The target is the divalent-cation tolerance protein CutA from Actinomycetes: MCDDVQPTAAEFVTVQTTVEDEPQAERLAAALLDAGLGACVQVSAVRSFYRWKGEVHDDPEQLLTVKTTAAAVPGIKELLTRDHPYEEPELIVQPILDGSPGYLGWVRENTIAPA

The starting binder is a nanobody, numbered sequentially along its chain: QVQLVESGGGLVQPGGSLRLSCAASGSDFSYYAKGWYRQAPGKQRELVAHIRSSGKANYADSVKGRFTISRDNAKNTVYLQMNSLKPEDTAVYYCNEAKLFRLGSELDPDLRPLSWGQGTQVTVSS

Co-folded model of the target and the binder:
Amino acid sequence: MCDDVQPTAAEFVTVQTTVEDEPQAERLAAALLDAGLGACVQVSAVRSFYRWKGEVHDDPEQLLTVKTTAAAVPGIKELLTRDHPYEEPELIVQPILDGSPGYLGWVRENTIAPA
Amino acid sequence: QVQLVESGGGLVQPGGSLRLSCAASGSDFSYYAKGWYRQAPGKQRELVAHIRSSGKANYADSVKGRFTISRDNAKNTVYLQMNSLKPEDTAVYYCNEAKLFRLGSELDPDLRPLSWGQGTQVTVSS
């Protein structure tokens, strides 16, 4: 157990999820932005290699990366549980360790304020 | 939420054809997978075919080569073209909307159903 570092909870995070195609990505990105749950949603094409029922699959997907705050994560989880086209989608939250003050300030300003 | 209405069922002789239609109300017709299921008297409802957001279709082995699922996004309608009909195709046919469990689970007959239509009867007899 290491106690030499006392990291504060990250204020800023990215959230990653994947969908089947661009129309699905566009709908989720719009829903996330409309709900104020992220300042930016980046969409990129990926190839997913994965194993399912003993076989390896190679499928195109669209990766969404949401630039947001830790405070928005519960809302993002609710939205994705309700609206994601997969029953068990990828949903990964990663801390943003550092960034330019102007950019991170912009992320804060464009993400839901605490009540 | 979406409301689904099937039509196009009827009585047909063996070897005949029918085209089922499923009209969906809602602004995001192609977002979730759409499917056709059927239920014969005394049997469990079974998957016949489904079509994913991408347009990829999958079929039960019993109907491959005879049935074709398709959709028209402009009309918010899913179709099932049934050719070379057999008496064992007699059933109530249901349209549904469902989430895939994940990409790659297209043959899972117990997808997470979100809504069902009321059904349309298909009877194949001479």
């Amino acid at each position: 157990m290491c106690d030499d570092v006392q990291p504060t909870a990250a204020e800023f995070v990215t959230v990653q999820t994947t969908v089947e195609d661009e129309p699905q990505a566009e709908r989720l990105a719009a829903a996330l932005l409309d709900a104020g749950l992220g300042a930016c949603v980046q969409v990129s094409a990926v190839r997913s290699f994965y194993r399912w029922k003993g076989e390896v699959h190679d499928d195109p997907e669209q990766l969404l990366t949401v630039k947001t705050t830790a405070a928005a994560v519960p809302g993002i989880k609710e939205l994705l549980t309700r609206d994601h086209p997969y029953e068990e989608p990828e949903l990964i939250v990663q801390p943003i360790l550092d960034g330019s003050p102007g950019y991170l300030g912009w992320v804060r300003e464009n993400t839901i304020a605490p009540a | 939420q979406v409301q689904l209405v099937e039509s196009g069922g009827g009585l047909v002789q063996p070897g005949g054809s029918l085209r089922l239609s499923c009209a969906a109300s809602g602004s995001d017709f192609s977002y979730y997978a759409k499917g056709w299921y059927r239920q014969a008297p005394g049997k469990q409802r079974e998957l016949v075919a489904h079509i994913r957001s991408s347009g990829k279709a999958n079929y039960a082995d019993s109907v491959k080569g005879r049935f074709t699922i398709s959709r028209d996004n402009a009309k918010n309608t899913v179709y099932l073209q049934m050719n070379s009909l057999k008496p064992e195709d007699t059933a109530v046919y249901y349209c549904n909307e469902a989430k895939l469990f994940r990409l790659g689970s297209e043959l899972d007959p117990d997808l997470r159903p979100l809504s069902w239509g009321q059904g349309t009867q298909v009877t194949v007899s001479s």

The site on the target includes helical Gln24, Arg27 and Thr81 to Asp83, strand residues Tyr50, Trp52 and Asp59, and loops carrying Glu20, Asp21 and His84 to Glu88. Nothing here is measured: structures and binding outcomes alike are predictions. Each trial is compared with the best design so far, the reference, which is at first the starting binder. Replacements are always in the binder.

## Trial 1

Do tyrosine 31 to leucine and arginine 52 to histidine weaken predicted binding? Yes. In the reference, CDR1's Tyr31 lies against the target's Gln24, Arg27 and Pro85 and hydrogen-bonds to the Asp83 backbone, while CDR2's Arg52 forms a salt bridge with target Glu20. The variant cannot be placed reliably, and either replacement could be responsible.

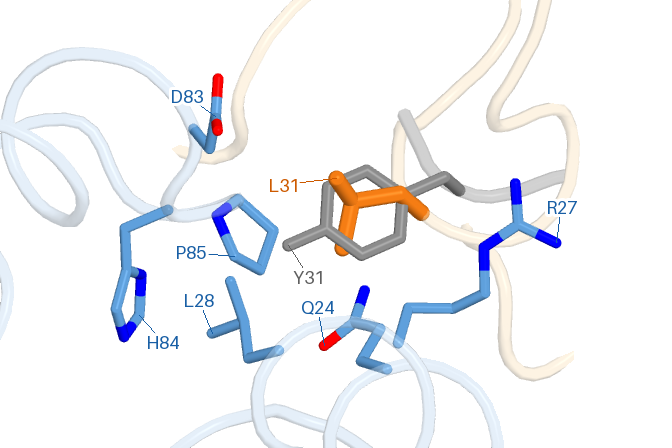
Tyrosine 31 to leucine near target Gln24, Arg27 and Pro85, with the old side chain gray, the new orange and the target blue. Each close-up shows one of several predicted models, with close polar atoms joined by dashes; the text follows the consensus of the predictions, so the two can differ.

## Trial 2

Do tyrosine 31 to phenylalanine and leucine 100 to glutamine hurt or help predicted binding? Neither. Phe31 keeps the ring's packing but loses the bond to target Asp83, which the binder's Tyr32 takes up. In CDR3, Gln100 retains the backbone pairing with target Glu87 and adds a hydrogen bond to Glu20.

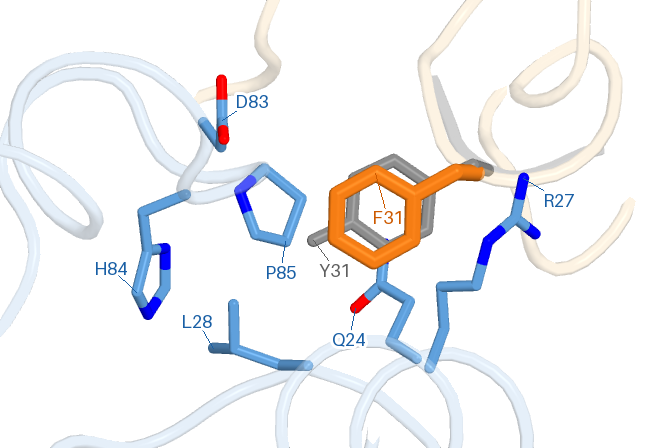
Tyrosine 31 to phenylalanine near target Gln24, Arg27 and Asp83.

## Trial 3

Would arginine 102 to glycine and leucine 103 to proline make the modelled binding worse or better? Neither. Gly102 gives up arginine's contact with target Trp52. Pro103 loses leucine's contacts with target Glu20, Asp59 and Glu61 but rests against Tyr50 and Tyr86, which may compensate.

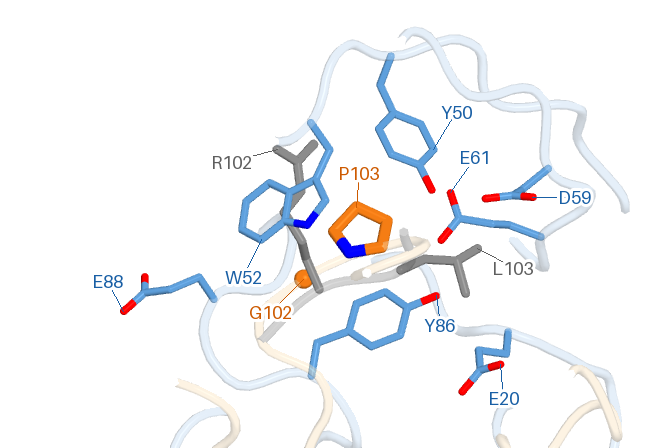
Arginine 102 to glycine and leucine 103 to proline near target Tyr50, Trp52 and Tyr86.

## Trial 4

Do tyrosine 31 to glutamine and serine 53 to lysine lower the expected affinity? Yes, greatly, and no dependable binding position emerges. The pair removes both the ring on target Pro85 and the small CDR2 hydroxyl that bonds to target Asp21, so the cause is ambiguous.

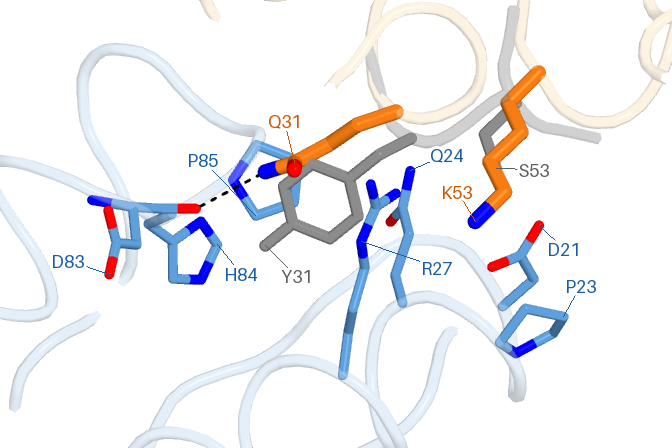
Tyrosine 31 to glutamine and serine 53 to lysine near target Asp21, Gln24 and Pro85.

## Trial 5

Does serine 30 to asparagine hurt or help predicted binding? It helps, and this design becomes the reference. Neither residue makes lasting contact with the target. The binder's Leu100 gains a backbone hydrogen bond with target Pro85, but the contacts do not explain how a CDR1 replacement brings that about.

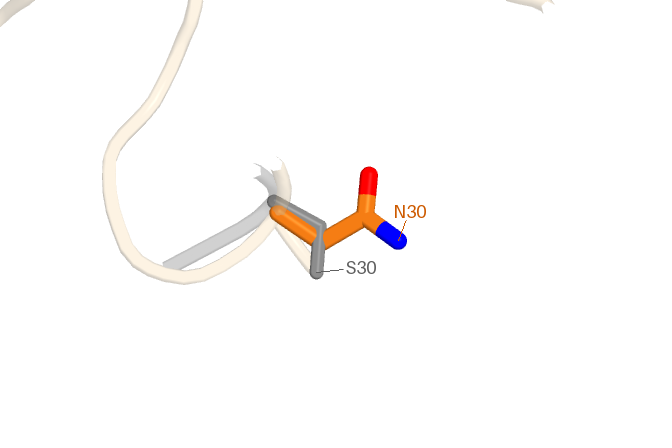
Serine 30 to asparagine, with no target residue close enough to draw.

## Trial 6

Would tyrosine 32 to histidine and leucine 100 to threonine leave computed binding worse or better? About the same. His32 only grazes target Pro85, where tyrosine packed. Thr100 preserves the backbone bonds to Pro85 and Glu87, which need no particular side chain. The binder's Phe101 loses its backbone bonds while its Arg102 gains a salt bridge with target Glu61, perhaps an even trade.

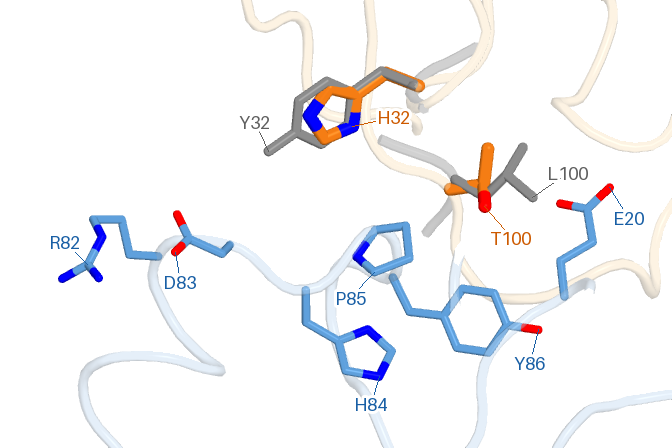
Tyrosine 32 to histidine and leucine 100 to threonine near target Pro85 and Tyr86.

## Trial 7

Do tyrosine 31 to glutamine and leucine 100 to isoleucine make the binder less effective in the model? Yes, far less, with no trustworthy placement. Position 100 has tolerated other side chains, so suspicion falls on flexible, polar Gln31 replacing the ring against target Arg27 and Pro85.

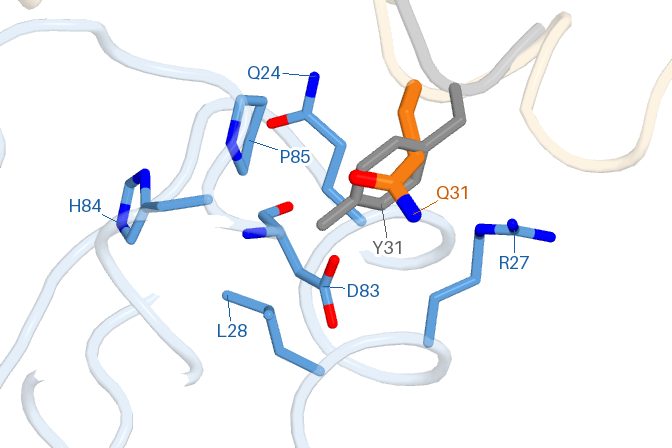
Tyrosine 31 to glutamine near target Gln24, Arg27 and Pro85.

## Trial 8

Do tyrosine 31 to isoleucine and leucine 100 to phenylalanine hurt or help predicted binding? They hurt badly, leaving the complex uncertain. Branched isoleucine may be a poor substitute for a flat ring on target Pro85, though bulky Phe100 could also disturb the backbone pairing with Pro85 and Glu87.

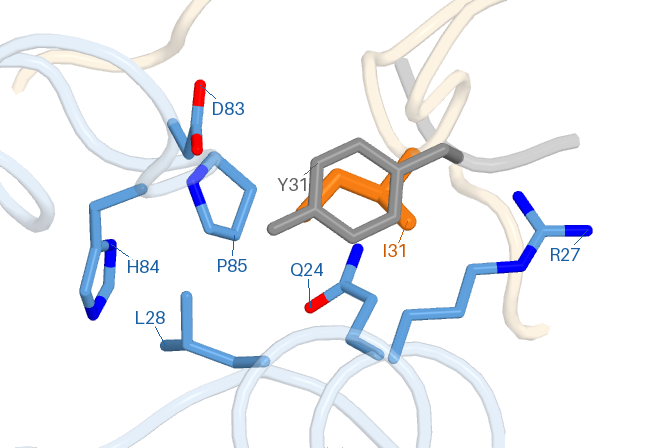
Tyrosine 31 to isoleucine near target Arg27, Leu28 and Pro85.

## Trial 9

Would serine 53 to phenylalanine make the expected binding worse or better? Much worse, and the binder finds no convincing position. Serine bonds to target Asp21 and sits against Gln24. A large nonpolar ring cannot make that bond and probably crowds this polar spot.

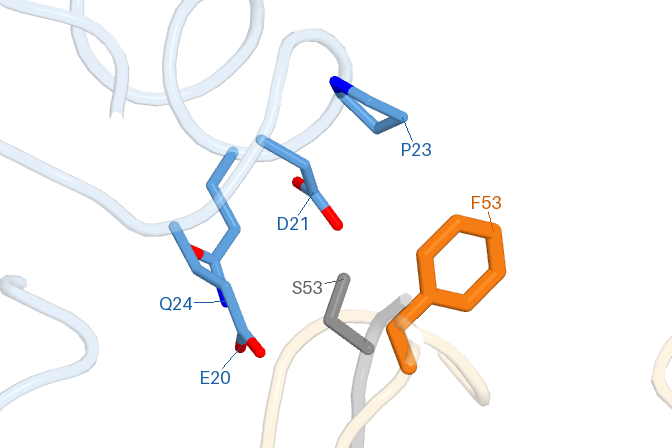
Serine 53 to phenylalanine near target Glu20, Asp21 and Gln24.

## Trial 10

Does tyrosine 31 to phenylalanine, on its own, weaken predicted binding? No, it is about equal. The ring still covers target Gln24, Arg27 and Pro85 and now touches Leu28, while the binder's Tyr32 again takes over the bond to Asp83. The hydroxyl at 31 appears dispensable.

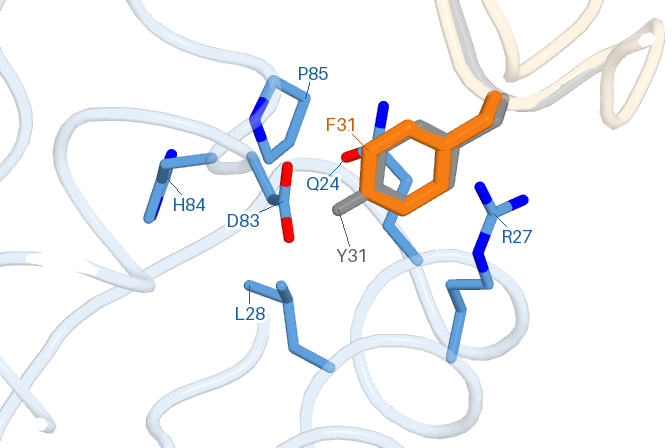
Tyrosine 31 to phenylalanine near target Arg27, Leu28 and Pro85.

## Trial 11

Do phenylalanine 101 to leucine and leucine 103 to arginine hurt or help modelled binding? They help, giving a new reference. Leu101 packs against target Trp52 and Glu87, without phenylalanine's backbone bonds to Glu87 and Glu88. Of leucine's partners, target Tyr50, Asp59, Glu61 and Tyr86, Arg103 keeps only Tyr50. These thinner contacts do not explain the gain, though a positive charge may suit the acidic surroundings.

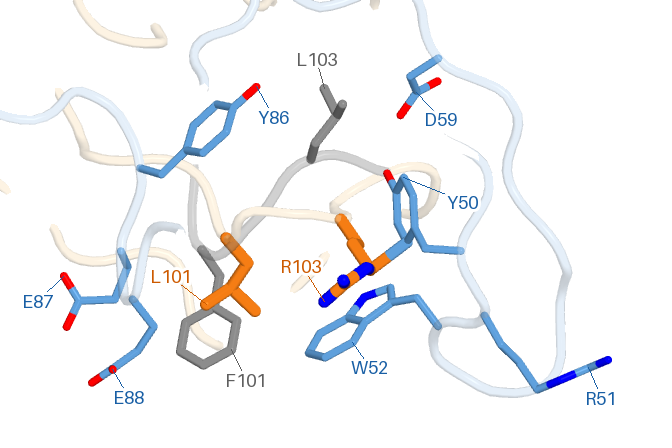
Phenylalanine 101 to leucine and leucine 103 to arginine near target Tyr50, Trp52 and Glu87.

## Trial 12

Would tyrosine 31 to methionine make predicted binding worse or better? Worse. Met31 touches the same target residues as phenylalanine did, Gln24, Arg27, Leu28 and Pro85, and the binder's Tyr32 again bonds to Asp83. The difference probably lies in shape, since a rigid aromatic face suits arginine and proline better than a flexible chain does.

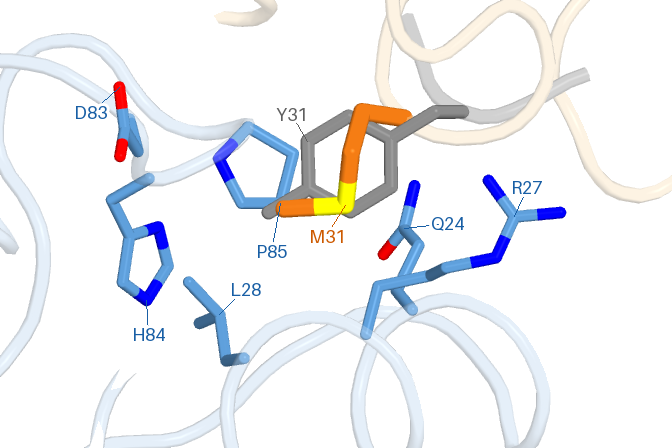
Tyrosine 31 to methionine near target Arg27, Leu28 and Pro85.

## Trial 13

Do lysine 99 to arginine and arginine 112 to lysine reduce the computed affinity? Yes. Like lysine, Arg99 bonds to the backbone of target Thr81, Arg82 and His84, and it adds a salt bridge with Glu87. Lys112 keeps arginine's bridge to Glu87. The contacts do not account for the loss, but lysine's compact tip may better fit the carbonyls at the end of the target's helix.

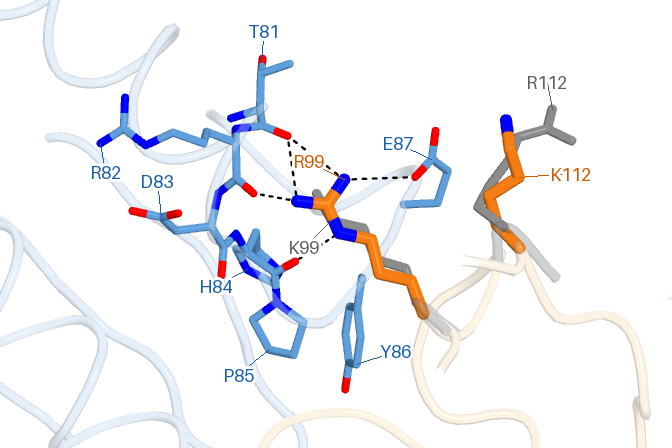
Lysine 99 to arginine and arginine 112 to lysine near target Thr81, His84 and Glu87.

## Trial 14

Does tyrosine 32 to histidine alone hurt or help predicted binding? It hurts. The smaller ring hardly reaches target Pro85, and that lost packing is the likely cost. In trial 6, Thr100 or the different CDR3 may have masked it.

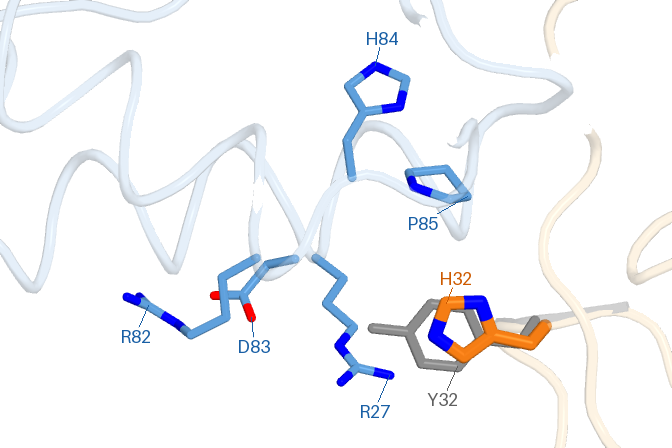
Tyrosine 32 to histidine near target Asp83 and Pro85.

## Trial 15

Would arginine 52 to glycine and leucine 101 to phenylalanine make modelled binding worse or better? Better, and both pass into the reference. Gly52 surrenders the salt bridge with target Glu20, but the binder's Ser53 and Ser54 make new hydrogen bonds to that glutamate, perhaps because they can now approach more closely. Phe101 keeps leucine's contacts with target Trp52 and Glu87 and extends to Glu88. Neither replacement can be credited alone.

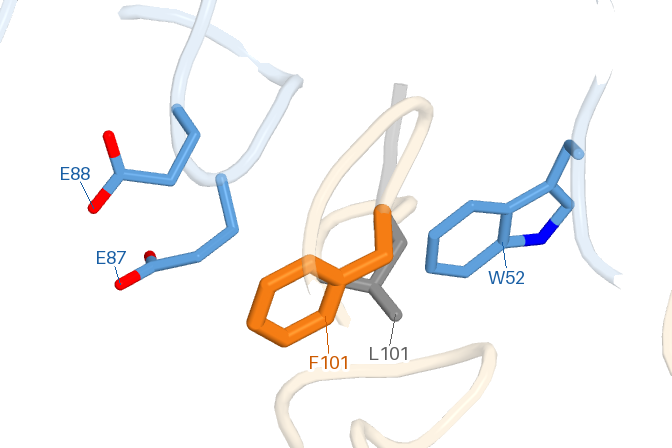
Leucine 101 to phenylalanine near target Trp52, Glu87 and Glu88.

## Trial 16

Do phenylalanine 101 to leucine and arginine 102 to glycine weaken predicted binding? Yes. Leu101 trades packing against target Trp52, Glu87 and Glu88 for backbone bonds. In this reference, Arg102 bonds to target Tyr50, pairs with Asp59 and lies on Tyr86, which glycine cannot match. The binder's Glu106, Asp108 and Asp110 also lose target Lys53. Arg102 does more here than in trial 3, which may explain the different outcome.

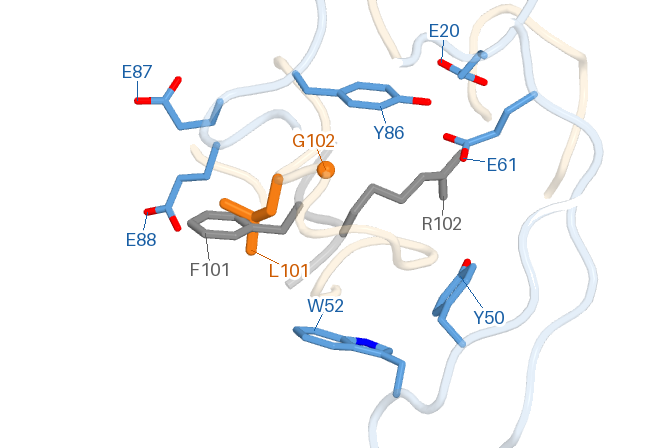
Phenylalanine 101 to leucine and arginine 102 to glycine near target Tyr50, Trp52 and Tyr86.

## Trial 17

Do aspartate 28 to tyrosine and lysine 99 to phenylalanine hurt or help the expected binding? They hurt severely, and no reliable complex is predicted. Aromatic rings replace both Asp28's salt bridge with target Arg27 and Lys99's bonds to the backbone of Thr81, Arg82 and His84. Either loss could be decisive.

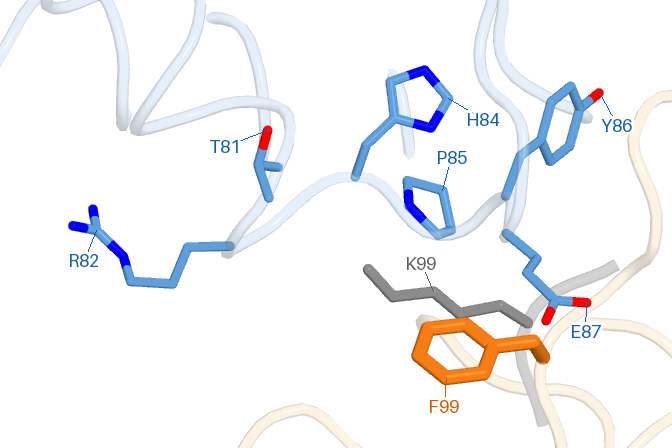
Lysine 99 to phenylalanine near target Thr81, Arg82 and His84.

## What this target wants

The best design comes from trial 15: QVQLVESGGGLVQPGGSLRLSCAASGSDFNYYAKGWYRQAPGKQRELVAHIGSSGKANYADSVKGRFTISRDNAKNTVYLQMNSLKPEDTAVYYCNEAKLFRRGSELDPDLRPLSWGQGTQVTVSS

It carries serine 30 to asparagine, arginine 52 to glycine and leucine 103 to arginine, with position 101 back to phenylalanine. Its predicted binding is far better than the starting binder's, and its modelled interface is moderately confident.

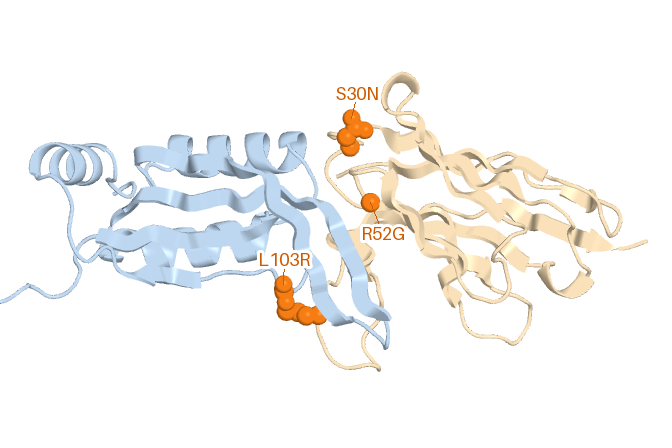
The final complex, with the target pale blue, the binder pale orange and the side chains that differ from the start as orange spheres.

The predictions favor aromatic rings around the target's Pro85: tyrosine or phenylalanine at binder position 31 and tyrosine at 32. They favor small CDR2 residues, Gly52, Ser53 and Ser54, facing target Glu20 and Asp21. In CDR3, they favor Lys99 at the helix end, a backbone at 100 that pairs with target Pro85 and Glu87, and Phe101 against Trp52.

The best model also matches charges, setting binder Asp28 against Arg27, Lys56 and Arg102 against Asp59, Asp110 against Lys53, and Arg112 against Glu87, though none of these pairs is tested alone. Asn30 and Arg103 belong to favored designs without a clear contact to explain why. The predictions argue against nonaromatic residues at 31, bulk at 53 and, less certainly because other replacements accompany the change, giving up lysine at 99.